The target is a sporulation protein from Bacillaceae, or possibly one domain of it. The binder is a helical miniprotein of 94 residues. All structures and binding effects discussed here are computed, not measured in a laboratory, and whether any of these designs really binds is unknown.

Target sequence: MSKDWKTVEILSHTRHDWLNRLQLIKGNIELDKIDRVKAIIDEIIIETQHESRLSNLNMPNFVETLLTANWRTLPLRIELEVVSLQHGCRDMDDFMASWIEDLFLVLKESVDDYDENVLAVSIDENKERKIRLSFDLQGTIKKETILRDFLIKPLNENMAAAVCKISSNETLFYIEIDYDDISD
Starting binder sequence: MKNYTKEQKEFQFLVYIQVMRSRRSRRKFLANGGTPEEFKKKFKDKTDKIEKELEEESKKLGLEDFLKKGLKAMDKDAKEPDKPSDEFLDFYLN

Folding the sequences together gives this model.
Amino acid sequence: MSKDWKTVEILSHTRHDWLNRLQLIKGNIELDKIDRVKAIIDEIIIETQHESRLSNLNMPNFVETLLTANWRTLPLRIELEVVSLQHGCRDMDDFMASWIEDLFLVLKESVDDYDENVLAVSIDENKERKIRLSFDLQGTIKKETILRDFLIKPLNENMAAAVCKISSNETLFYIEIDYDDISD
Amino acid sequence: MKNYTKEQKEFQFLVYIQVMRSRRSRRKFLANGGTPEEFKKKFKDKTDKIEKELEEESKKLGLEDFLKKGLKAMDKDAKEPDKPSDEFLDFYLN
Repeated sequence: MSKDWKTVEILSHTRHDWLNRLQLIKGNIELDKIDRVKAIIDEIIIETQHESRLSNLNMPNFVETLLTANWRTLPLRIELEVVSLQHGCRDMDDFMASWIEDLFLVLKESVDDYDENVLAVSIDENKERKIRLSFDLQGTIKKETILRDFLIKPLNENMAAAVCKISSNETLFYIEIDYDDISD
Repeated sequence: MKNYTKEQKEFQFLVYIQVMRSRRSRRKFLANGGTPEEFKKKFKDKTDKIEKELEEESKKLGLEDFLKKGLKAMDKDAKEPDKPSDEFLDFYLN
């Protein structure tokens, strides 16, 4: 299902990420680019706030899969943006985590890794017990059929996907999860 | 019970994507040392072209009010978290 992370692996990845951030800040301070330092720190704060908001969701496996996505060997970088959240739905946790894992496997096979590829994932949950994941891939697809077949595959009754565009340099799709009829 | 057509839903999502792209691009531009004024000048022609095309398509689809909410969200300063209105975000897959 999801990757089984060891605590030492998590600590190692987290340490490496912080060292890279601190080295970028230190380098710009040494170049006397203080306005750039302030902007870098502001971006780190925003990114950290998104991850903190996501971590409050009562869907721990789904959250872990997203928060650890960039530690996987994917031919793309994942950027998370939380637009709004409520509580999520624990009963959908394992299904959502598994779907994201399968998407990553499909993207690993369908995306061309010669260029920089960025997948922006936007998450919003409204007060009517609906979650939308929006996927904006700015990158190169070499195996469009594999990705399209995955996205149109029947899902459970609470989940639907829509493909708005698949092209050689951008791919746009979203999924909606409606859990209004599922008890907490 | 009125449902949106497939074309209307695709337009709504494309507007949503443009809003989210603009917010991310602005945030990254500022984080790399740019100013809001420099961002505006650098992306003005691209932004004006995209907005004109969206305005024309919105009239064909009857989604002018939806687009106005999206463009308003694109104009806001992205230094602090804000989100598009709930009405703008609330569209369906059907």

What does the site offer? Much of it is acidic: the target's Glu43, Glu79, Glu81, Asp136 and Glu170 are all within reach. Beside them lies a greasier patch formed by Cys164, Leu172, Phe173 and Tyr174, with Val83 at another edge. The starting binder lays its helix 1 across this surface. Phe13 sits on the greasy patch, Arg21, Arg24, Arg27 and Lys28 pair with the acids, and Pro84 and Leu89 on helix 4 reach Val83. This design is the first reference. Each variant is compared with the current reference, and replaces it only if predicted to be better.

Q: In which direction does p.Phe13Trp + p.Tyr16Phe + p.Leu71Met push binding?

A: Nowhere, by prediction; it stays about level, and the reference is kept. On helix 1, Trp13 keeps the contacts of Phe13 and adds Arg132 and a hydrogen bond to Ser134. Phe16 trades Ser134 for Val83, while Ile17 loses Asp136. Met71, on helix 3, touches nothing steadily, as Leu71 did. The gains and losses may simply offset each other.

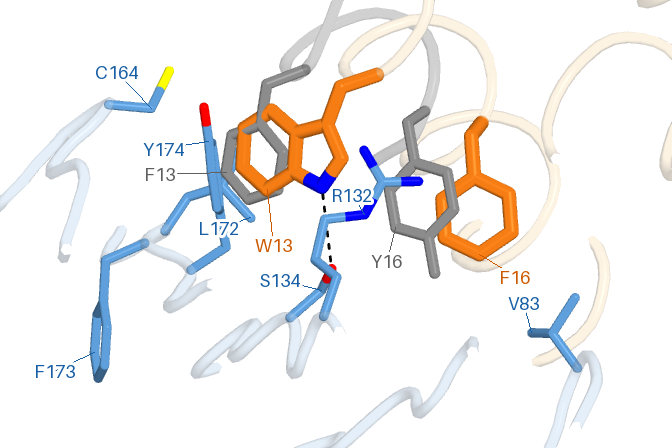
The substitutions p.Phe13Trp + p.Tyr16Phe near target residues Val83, Arg132, Ser134, Cys164, Leu172, Phe173 and Tyr174, with old side chains gray, new ones orange and the target blue. Each close-up shows one of several predicted models, with close polar atoms joined by dashes; the text goes by what most predictions agree on, which may be fewer bonds.

Q: What's the likely effect of p.Phe13Trp + p.Gln18Tyr?

A: Likely a gain in binding, and this variant becomes the reference. Gln18, on helix 1, has no steady partner. Tyr18 forms hydrogen bonds to the target's Lys165 and Glu170 and lies against Leu172. That suits a side chain both aromatic and polar, though the whole pose also shifts. Trp13 now meets Arg132, Ser134, Tyr174 and Glu176, so the two substitutions can't be credited separately.

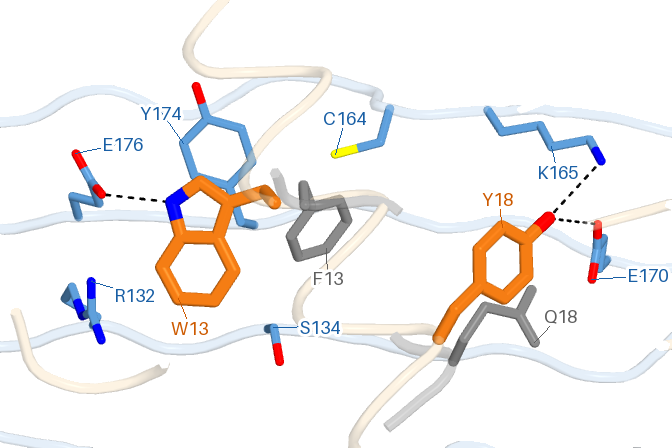
The substitutions p.Phe13Trp + p.Gln18Tyr near target residues Arg132, Ser134, Cys164, Lys165, Glu170, Tyr174 and Glu176.

Q: Classify the effect of p.Leu71Met + p.Pro84Ser + p.Asp90Lys on interface affinity: enhancing, neutral, or detrimental?

A: Enhancing, by prediction, and the variant becomes the new reference. Yet none of the three positions, on helices 3 and 4, has a steady target contact before or after. The changes appear on helix 1: Glu10 settles against Cys164 and Tyr174, and Trp13 exchanges its hydrogen bond to Glu176 for one to Ser134. The contacts don't explain how the substitutions bring this about.

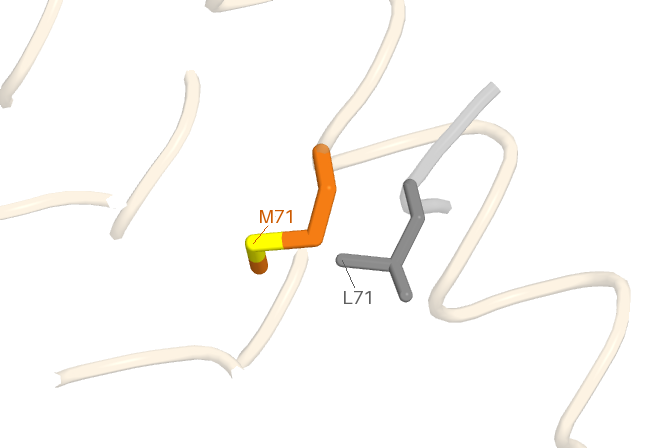
The substitution p.Leu71Met on helix 3, where no target residue is close enough to be drawn.

Q: In which direction does p.Leu14Tyr + p.Arg24Ala + p.Ala31Thr push binding?

A: Downward, the model predicts, and the reference stays. All three sit on helix 1. Tyr14 still rests on Leu172, and Thr31 keeps its backbone hydrogen bond to Arg36 while adding contact with Glu43. Ala24, however, loses the salt bridges to Glu81 and Asp136. Losing that positive charge probably hurts, but Glu10 also leaves its greasy neighbors, so the blame can't be assigned cleanly.

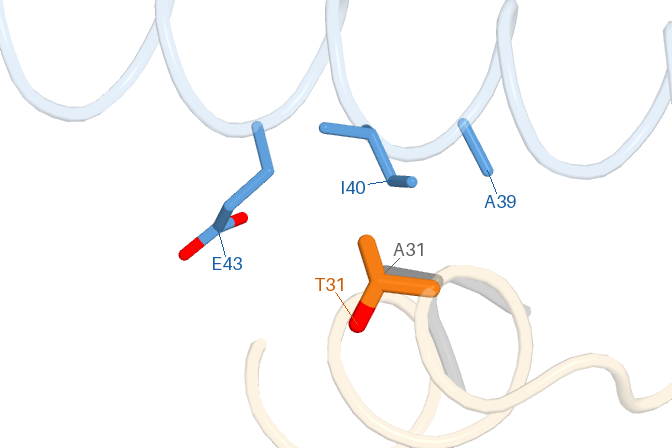
The substitution p.Ala31Thr near target residues Ala39, Ile40 and Glu43.

Q: What's the likely effect of p.Trp13Phe + p.Ser85Ala?

A: Likely a loss in binding, and a large one; the reference stays. Phe13 keeps Ser134, Cys164, Leu172, Phe173 and Tyr174, but gives up Arg132 and the hydrogen bond to Ser134. Ala85, on helix 4, only grazes Val83. A plausible reason is that phenylalanine is smaller than tryptophan and can't form a side-chain hydrogen bond.

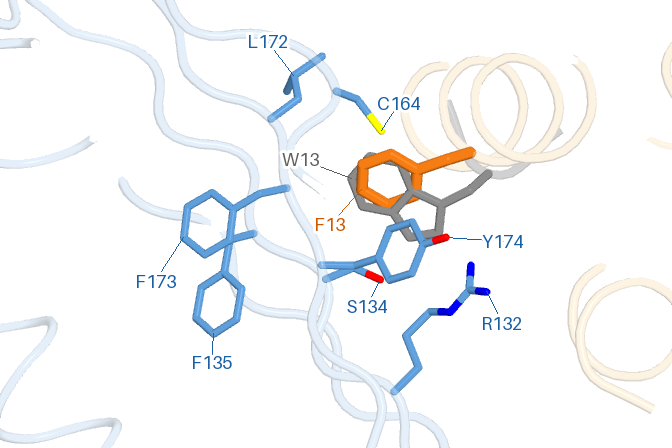
The substitution p.Trp13Phe near target residues Arg132, Ser134, Phe135, Cys164, Leu172, Phe173 and Tyr174.

Q: Classify the effect of p.Glu10Asp + p.Leu30Asn + p.Asn32Asp on interface affinity: enhancing, neutral, or detrimental?

A: Neutral, by prediction, so the reference stays. On helix 1, Asp10 keeps Cys164, loses Ala162 and gains a hydrogen bond to Tyr174. Asn30 touches Ala39 only lightly, much as Leu30 did. Asp32 forms a salt bridge with the target's Arg36, a sensible pairing of opposite charges. Against that, Arg24 loses Glu81 and Arg27 loses Glu43, which may cancel the benefit.

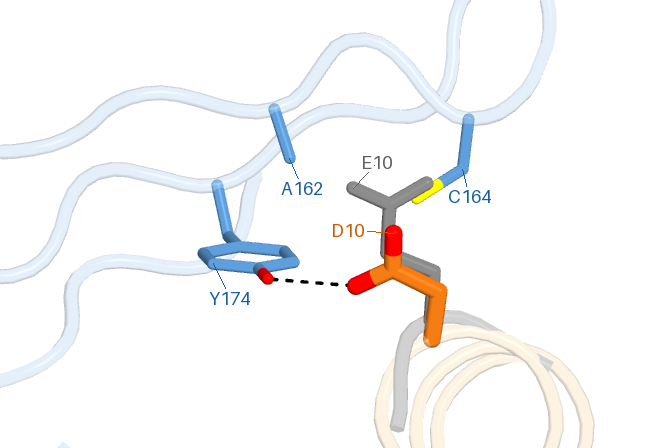
The substitution p.Glu10Asp near target residues Ala162, Cys164 and Tyr174.

Q: In which direction does p.Leu14Trp + p.Asn32Asp push binding?

A: Downward, in the prediction, and the reference stays. Leu14 rests firmly on Leu172, whereas the much larger Trp14 only grazes it. Glu10, nearby on helix 1, loses Ala162, Cys164 and Tyr174. Asp32 makes no salt bridge with Arg36 this time. Tryptophan may be too bulky here, though the pair doesn't isolate it.

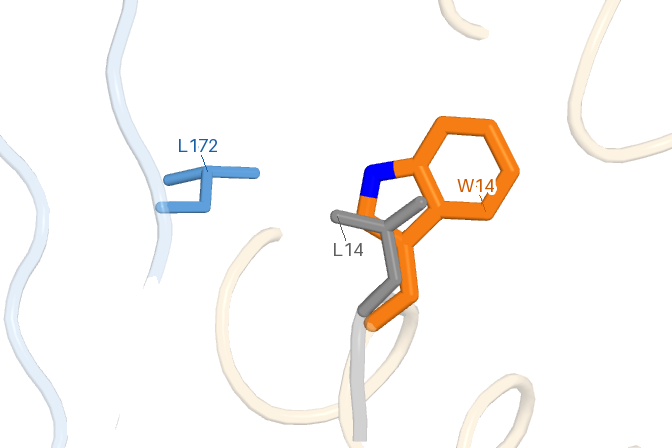
The substitution p.Leu14Trp near target residue Leu172.

Q: What's the likely effect of p.Arg21Val + p.Glu53Arg?

A: Likely a loss in binding, and a large one; the reference stays. In the reference, Arg21 on helix 1 forms salt bridges with Asp136 and Glu170 and a hydrogen bond to Gln138, while Glu53 on helix 2 pairs with Lys165. The model can't place the variant reliably, so its new contacts can't be read. Valine has no charge to offer those acids, and Arg53 would face Lys165 with a like charge.

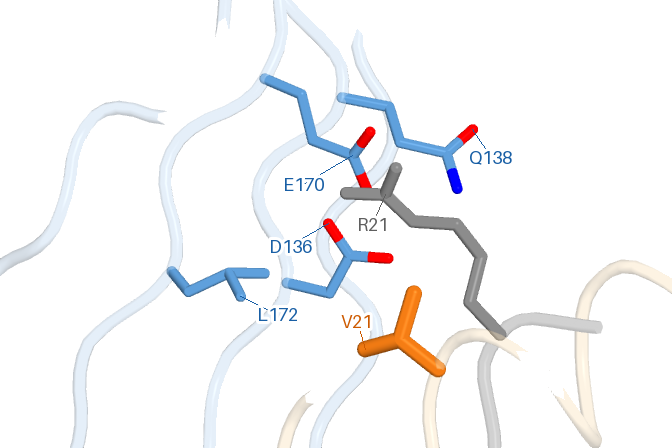
The substitution p.Arg21Val near target residues Asp136, Gln138, Glu170 and Leu172.

Q: Classify the effect of p.Tyr16Glu + p.Arg24Ala on interface affinity: enhancing, neutral, or detrimental?

A: Detrimental, and strongly so by prediction; the reference stays. Ala24 has no steady contact where Arg24 paired with Glu81 and Asp136. Tyr16, also on helix 1, lightly touches several strand residues, including Ser122 and Asp124; Glu16 grazes only Arg132. Together the two substitutions remove a positive charge and add a negative one opposite an acidic surface, a likely reason for the drop.

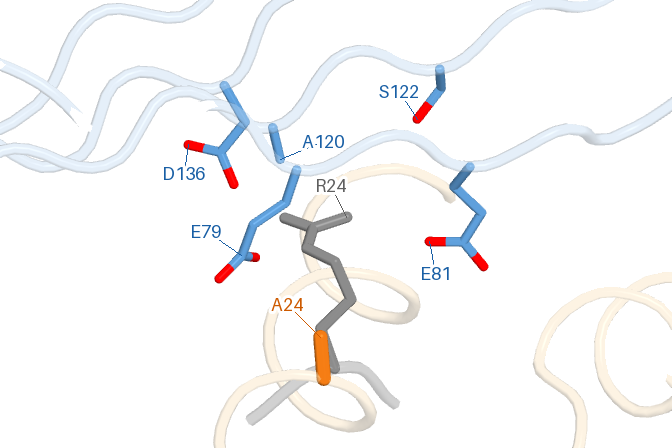
The substitution p.Arg24Ala near target residues Glu79, Glu81, Ala120, Ser122 and Asp136.

Q: In which direction does p.Trp13Phe + p.Ala31Lys + p.Glu57Leu push binding?

A: Downward, as predicted, and the reference stays. Phe13 again lacks Arg132 and the hydrogen bond to Ser134. Lys31, near the end of helix 1, keeps Ile40 but loses Ala39 and the backbone hydrogen bond to Arg36. Position 57, on helix 2, has no steady contact either way. A long charged chain may fit poorly where small Ala31 sat, but the substitutions are not separated.

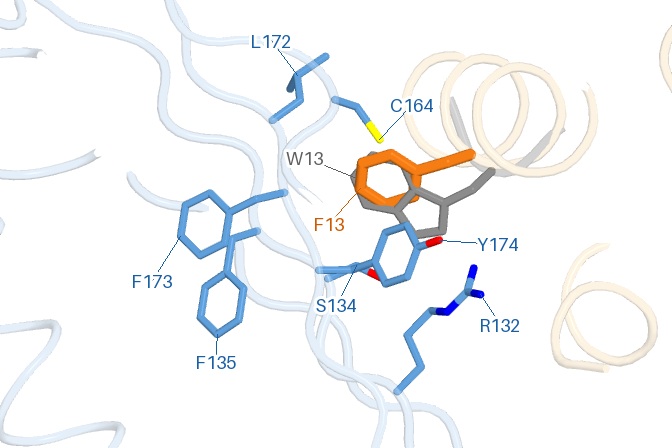
The substitution p.Trp13Phe near target residues Arg132, Ser134, Phe135, Cys164, Leu172, Phe173 and Tyr174.

Q: What's the likely effect of p.Arg27Asn + p.Lys28Glu?

A: Likely a loss in binding, and the reference stays. On helix 1, Arg27 pairs with Glu43 and rests on Ile46; Asn27 only grazes both. Lys28 pairs with Glu79, whereas Glu28 sits near that same acid with a like charge, despite a new salt bridge to the target's Arg77. Giving up two positive charges beside acids is the probable cost.

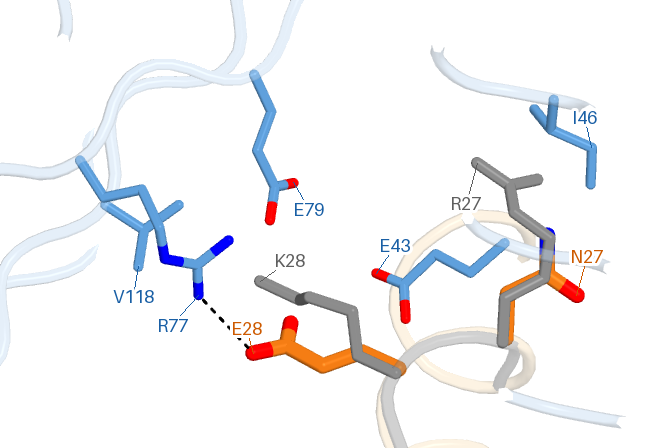
The substitutions p.Arg27Asn + p.Lys28Glu near target residues Glu43, Ile46, Arg77, Glu79 and Val118.

Q: Classify the effect of p.Leu14Ala + p.Arg21Pro on interface affinity: enhancing, neutral, or detrimental?

A: Detrimental, again strongly by prediction; the reference stays. The variant has no trustworthy modelled placement, so only the old contacts can be discussed: Leu14 on Leu172, and Arg21 with Asp136, Gln138 and Glu170. Proline removes the charge and tends to disrupt a helix, which probably matters in the middle of helix 1. Ala14 is also smaller, and its share is unknown.

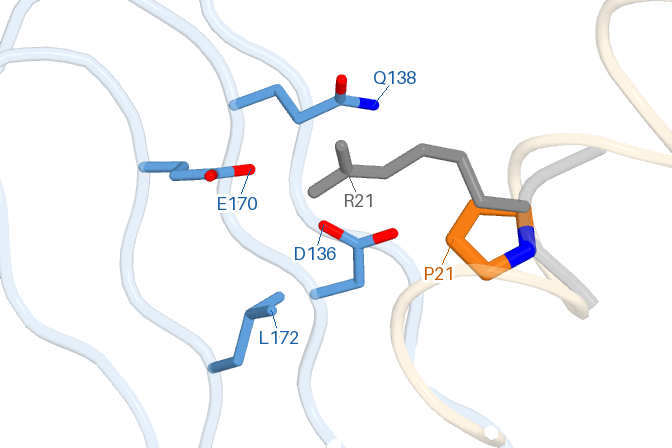
The substitution p.Arg21Pro, with the variant laid onto the earlier design's pose, near target residues Asp136, Gln138, Glu170 and Leu172.

Q: In which direction does p.Glu10Val + p.Tyr16Phe + p.Lys76Gly push binding?

A: Nowhere, by prediction; it stays about level, and so does the reference. Val10 touches Cys164 and Tyr174 only lightly and loses Ala162. Phe16 keeps faint contact with Asp124, Arg132 and Ser134. Position 76, on helix 3, is away from the target in both designs. Ile17 gains Ser134 while Leu14 loses Leu172, so the contacts give no clear verdict.

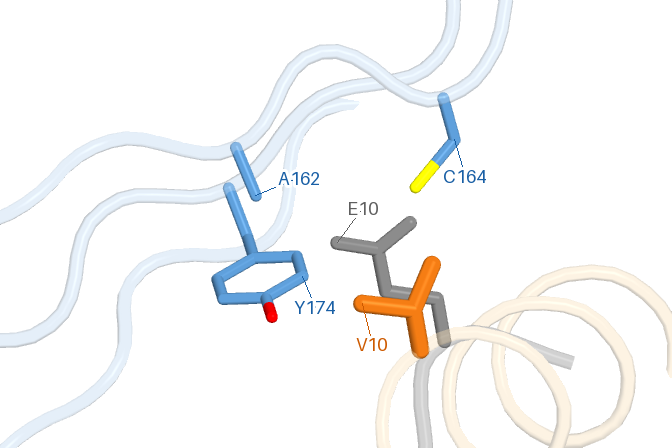
The substitution p.Glu10Val near target residues Ala162, Cys164 and Tyr174.

Q: What's the likely effect of p.Trp13Phe + p.Tyr16Phe + p.Ile50Glu?

A: Likely a loss in binding, and the reference stays. Phe13 loses Arg132, Leu172 and the hydrogen bond to Ser134. Phe16 still makes only light contacts, and position 50 on helix 2 makes no steady ones. The smaller ring at position 13 is the likelier weakness, although this combination alone can't prove it.

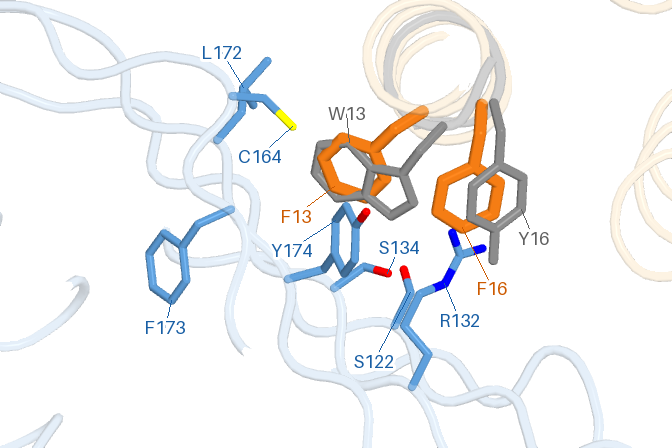
The substitutions p.Trp13Phe + p.Tyr16Phe near target residues Ser122, Arg132, Ser134, Cys164, Leu172, Phe173 and Tyr174.

Q: Classify the effect of p.Tyr16Phe + p.Arg21His + p.Lys28Glu on interface affinity: enhancing, neutral, or detrimental?

A: Detrimental, with a large predicted drop; the reference stays. Here too the model offers no dependable placement. What is at stake is clear from the reference: Arg21 pairs with Asp136 and Glu170, and Lys28 with Glu79. Histidine is shorter and usually less charged than arginine, and Glu28 reverses a charge beside an acid. Either could contribute.

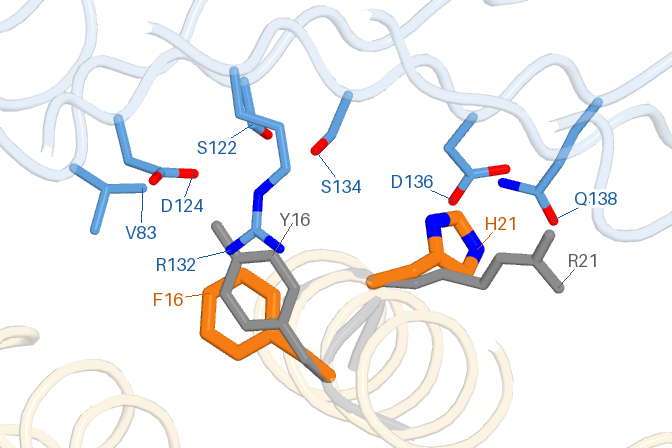
The substitutions p.Tyr16Phe + p.Arg21His, with the variant laid onto the earlier design's pose, near target residues Val83, Ser122, Asp124, Arg132, Ser134, Asp136 and Gln138.

Q: In which direction does p.Tyr92Phe + p.Leu93Glu push binding?

A: Downward, the model predicts, and the reference stays. Both lie on helix 4. Tyr92 packs against Arg132 and hydrogen-bonds to it; Phe92, lacking the hydroxyl, is left with a hydrogen bond from its backbone. Leu93's light contacts give way to a backbone hydrogen bond from Glu93 to Asn126. Trp13 also loses its hydrogen bond to Ser134. The missing hydroxyl may matter, but its effect isn't isolated.

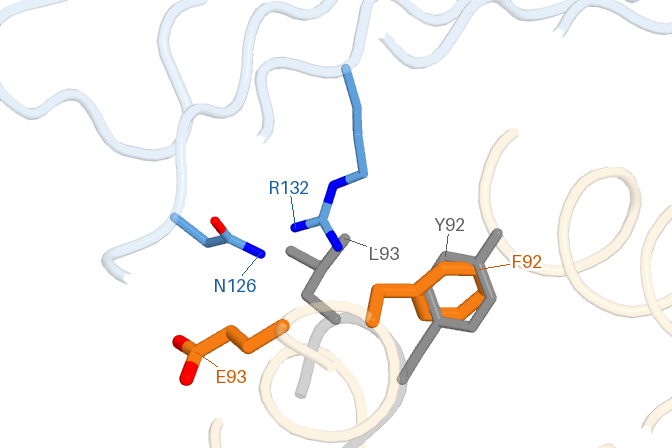
The substitutions p.Tyr92Phe + p.Leu93Glu, with the old binder laid onto the new pose, near target residues Asn126 and Arg132.

Q: What's the likely effect of p.Tyr16Asn + p.Ile17Ala + p.Leu30Thr?

A: Likely a loss in binding, and the reference stays. On helix 1, Ile17 rests on Asp136 and Leu172, while Ala17 only brushes them. Asn16 grazes Arg132 alone, and Thr30 has no steady contact. All three substitutions shrink a side chain, so lost surface is a reasonable explanation, shared among them.

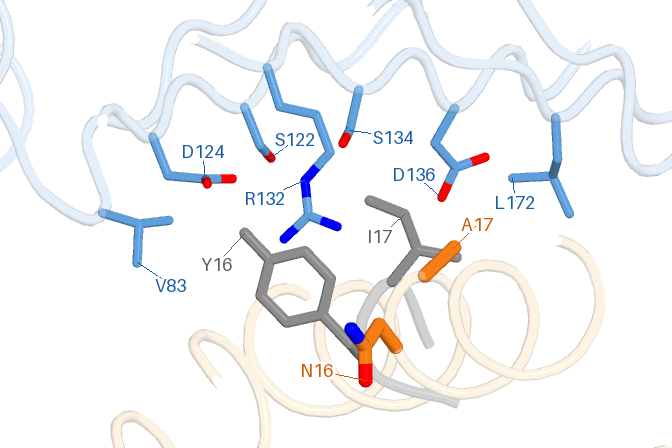
The substitutions p.Tyr16Asn + p.Ile17Ala near target residues Val83, Ser122, Asp124, Arg132, Ser134, Asp136 and Leu172.

The overall best is therefore the reference set by p.Leu71Met + p.Pro84Ser + p.Asp90Lys, which also carries p.Phe13Trp + p.Gln18Tyr. It is predicted to bind far better than the starting design, with a confidently modelled interface.

Final binder sequence: MKNYTKEQKEFQWLVYIYVMRSRRSRRKFLANGGTPEEFKKKFKDKTDKIEKELEEESKKLGLEDFLKKGMKAMDKDAKEPDKSSDEFLKFYLN

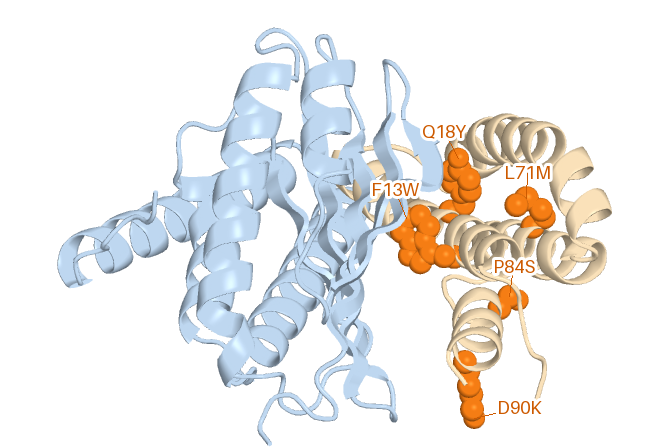
The whole final complex, with the target pale blue, the binder pale orange, and the side chains that differ from the start shown as orange spheres.

So what does this target want from a binder? The predictions favor a helix 1 that is positive where the target is acidic and greasy where it is not. Arg21 looks most demanding: valine, proline and histidine all accompany large predicted losses, though always with other substitutions. Arg24, Arg27 and Lys28 also merit a positive charge; avoid alanine at 24 and glutamate at 28.

At position 13, tryptophan looks preferable to phenylalanine in the improved design, but it brought no gain alongside p.Tyr16Phe in the original one. Tyr18 is promising, though never tested alone. Leu14 and Ile17 suit the surface around Leu172, where replacements of other sizes fare worse in combination. Keep Ala31 small, and keep Tyr92, with the same caution.

Positions 10 and 16 seem more tolerant: aspartate or valine at 10, and phenylalanine at 16, appear in variants predicted to hold level. Glutamate or asparagine at 16 appears only in losing combinations. Finally, the helix 3 and 4 substitutions are a reminder that a predicted gain can arrive without any direct contact to explain it.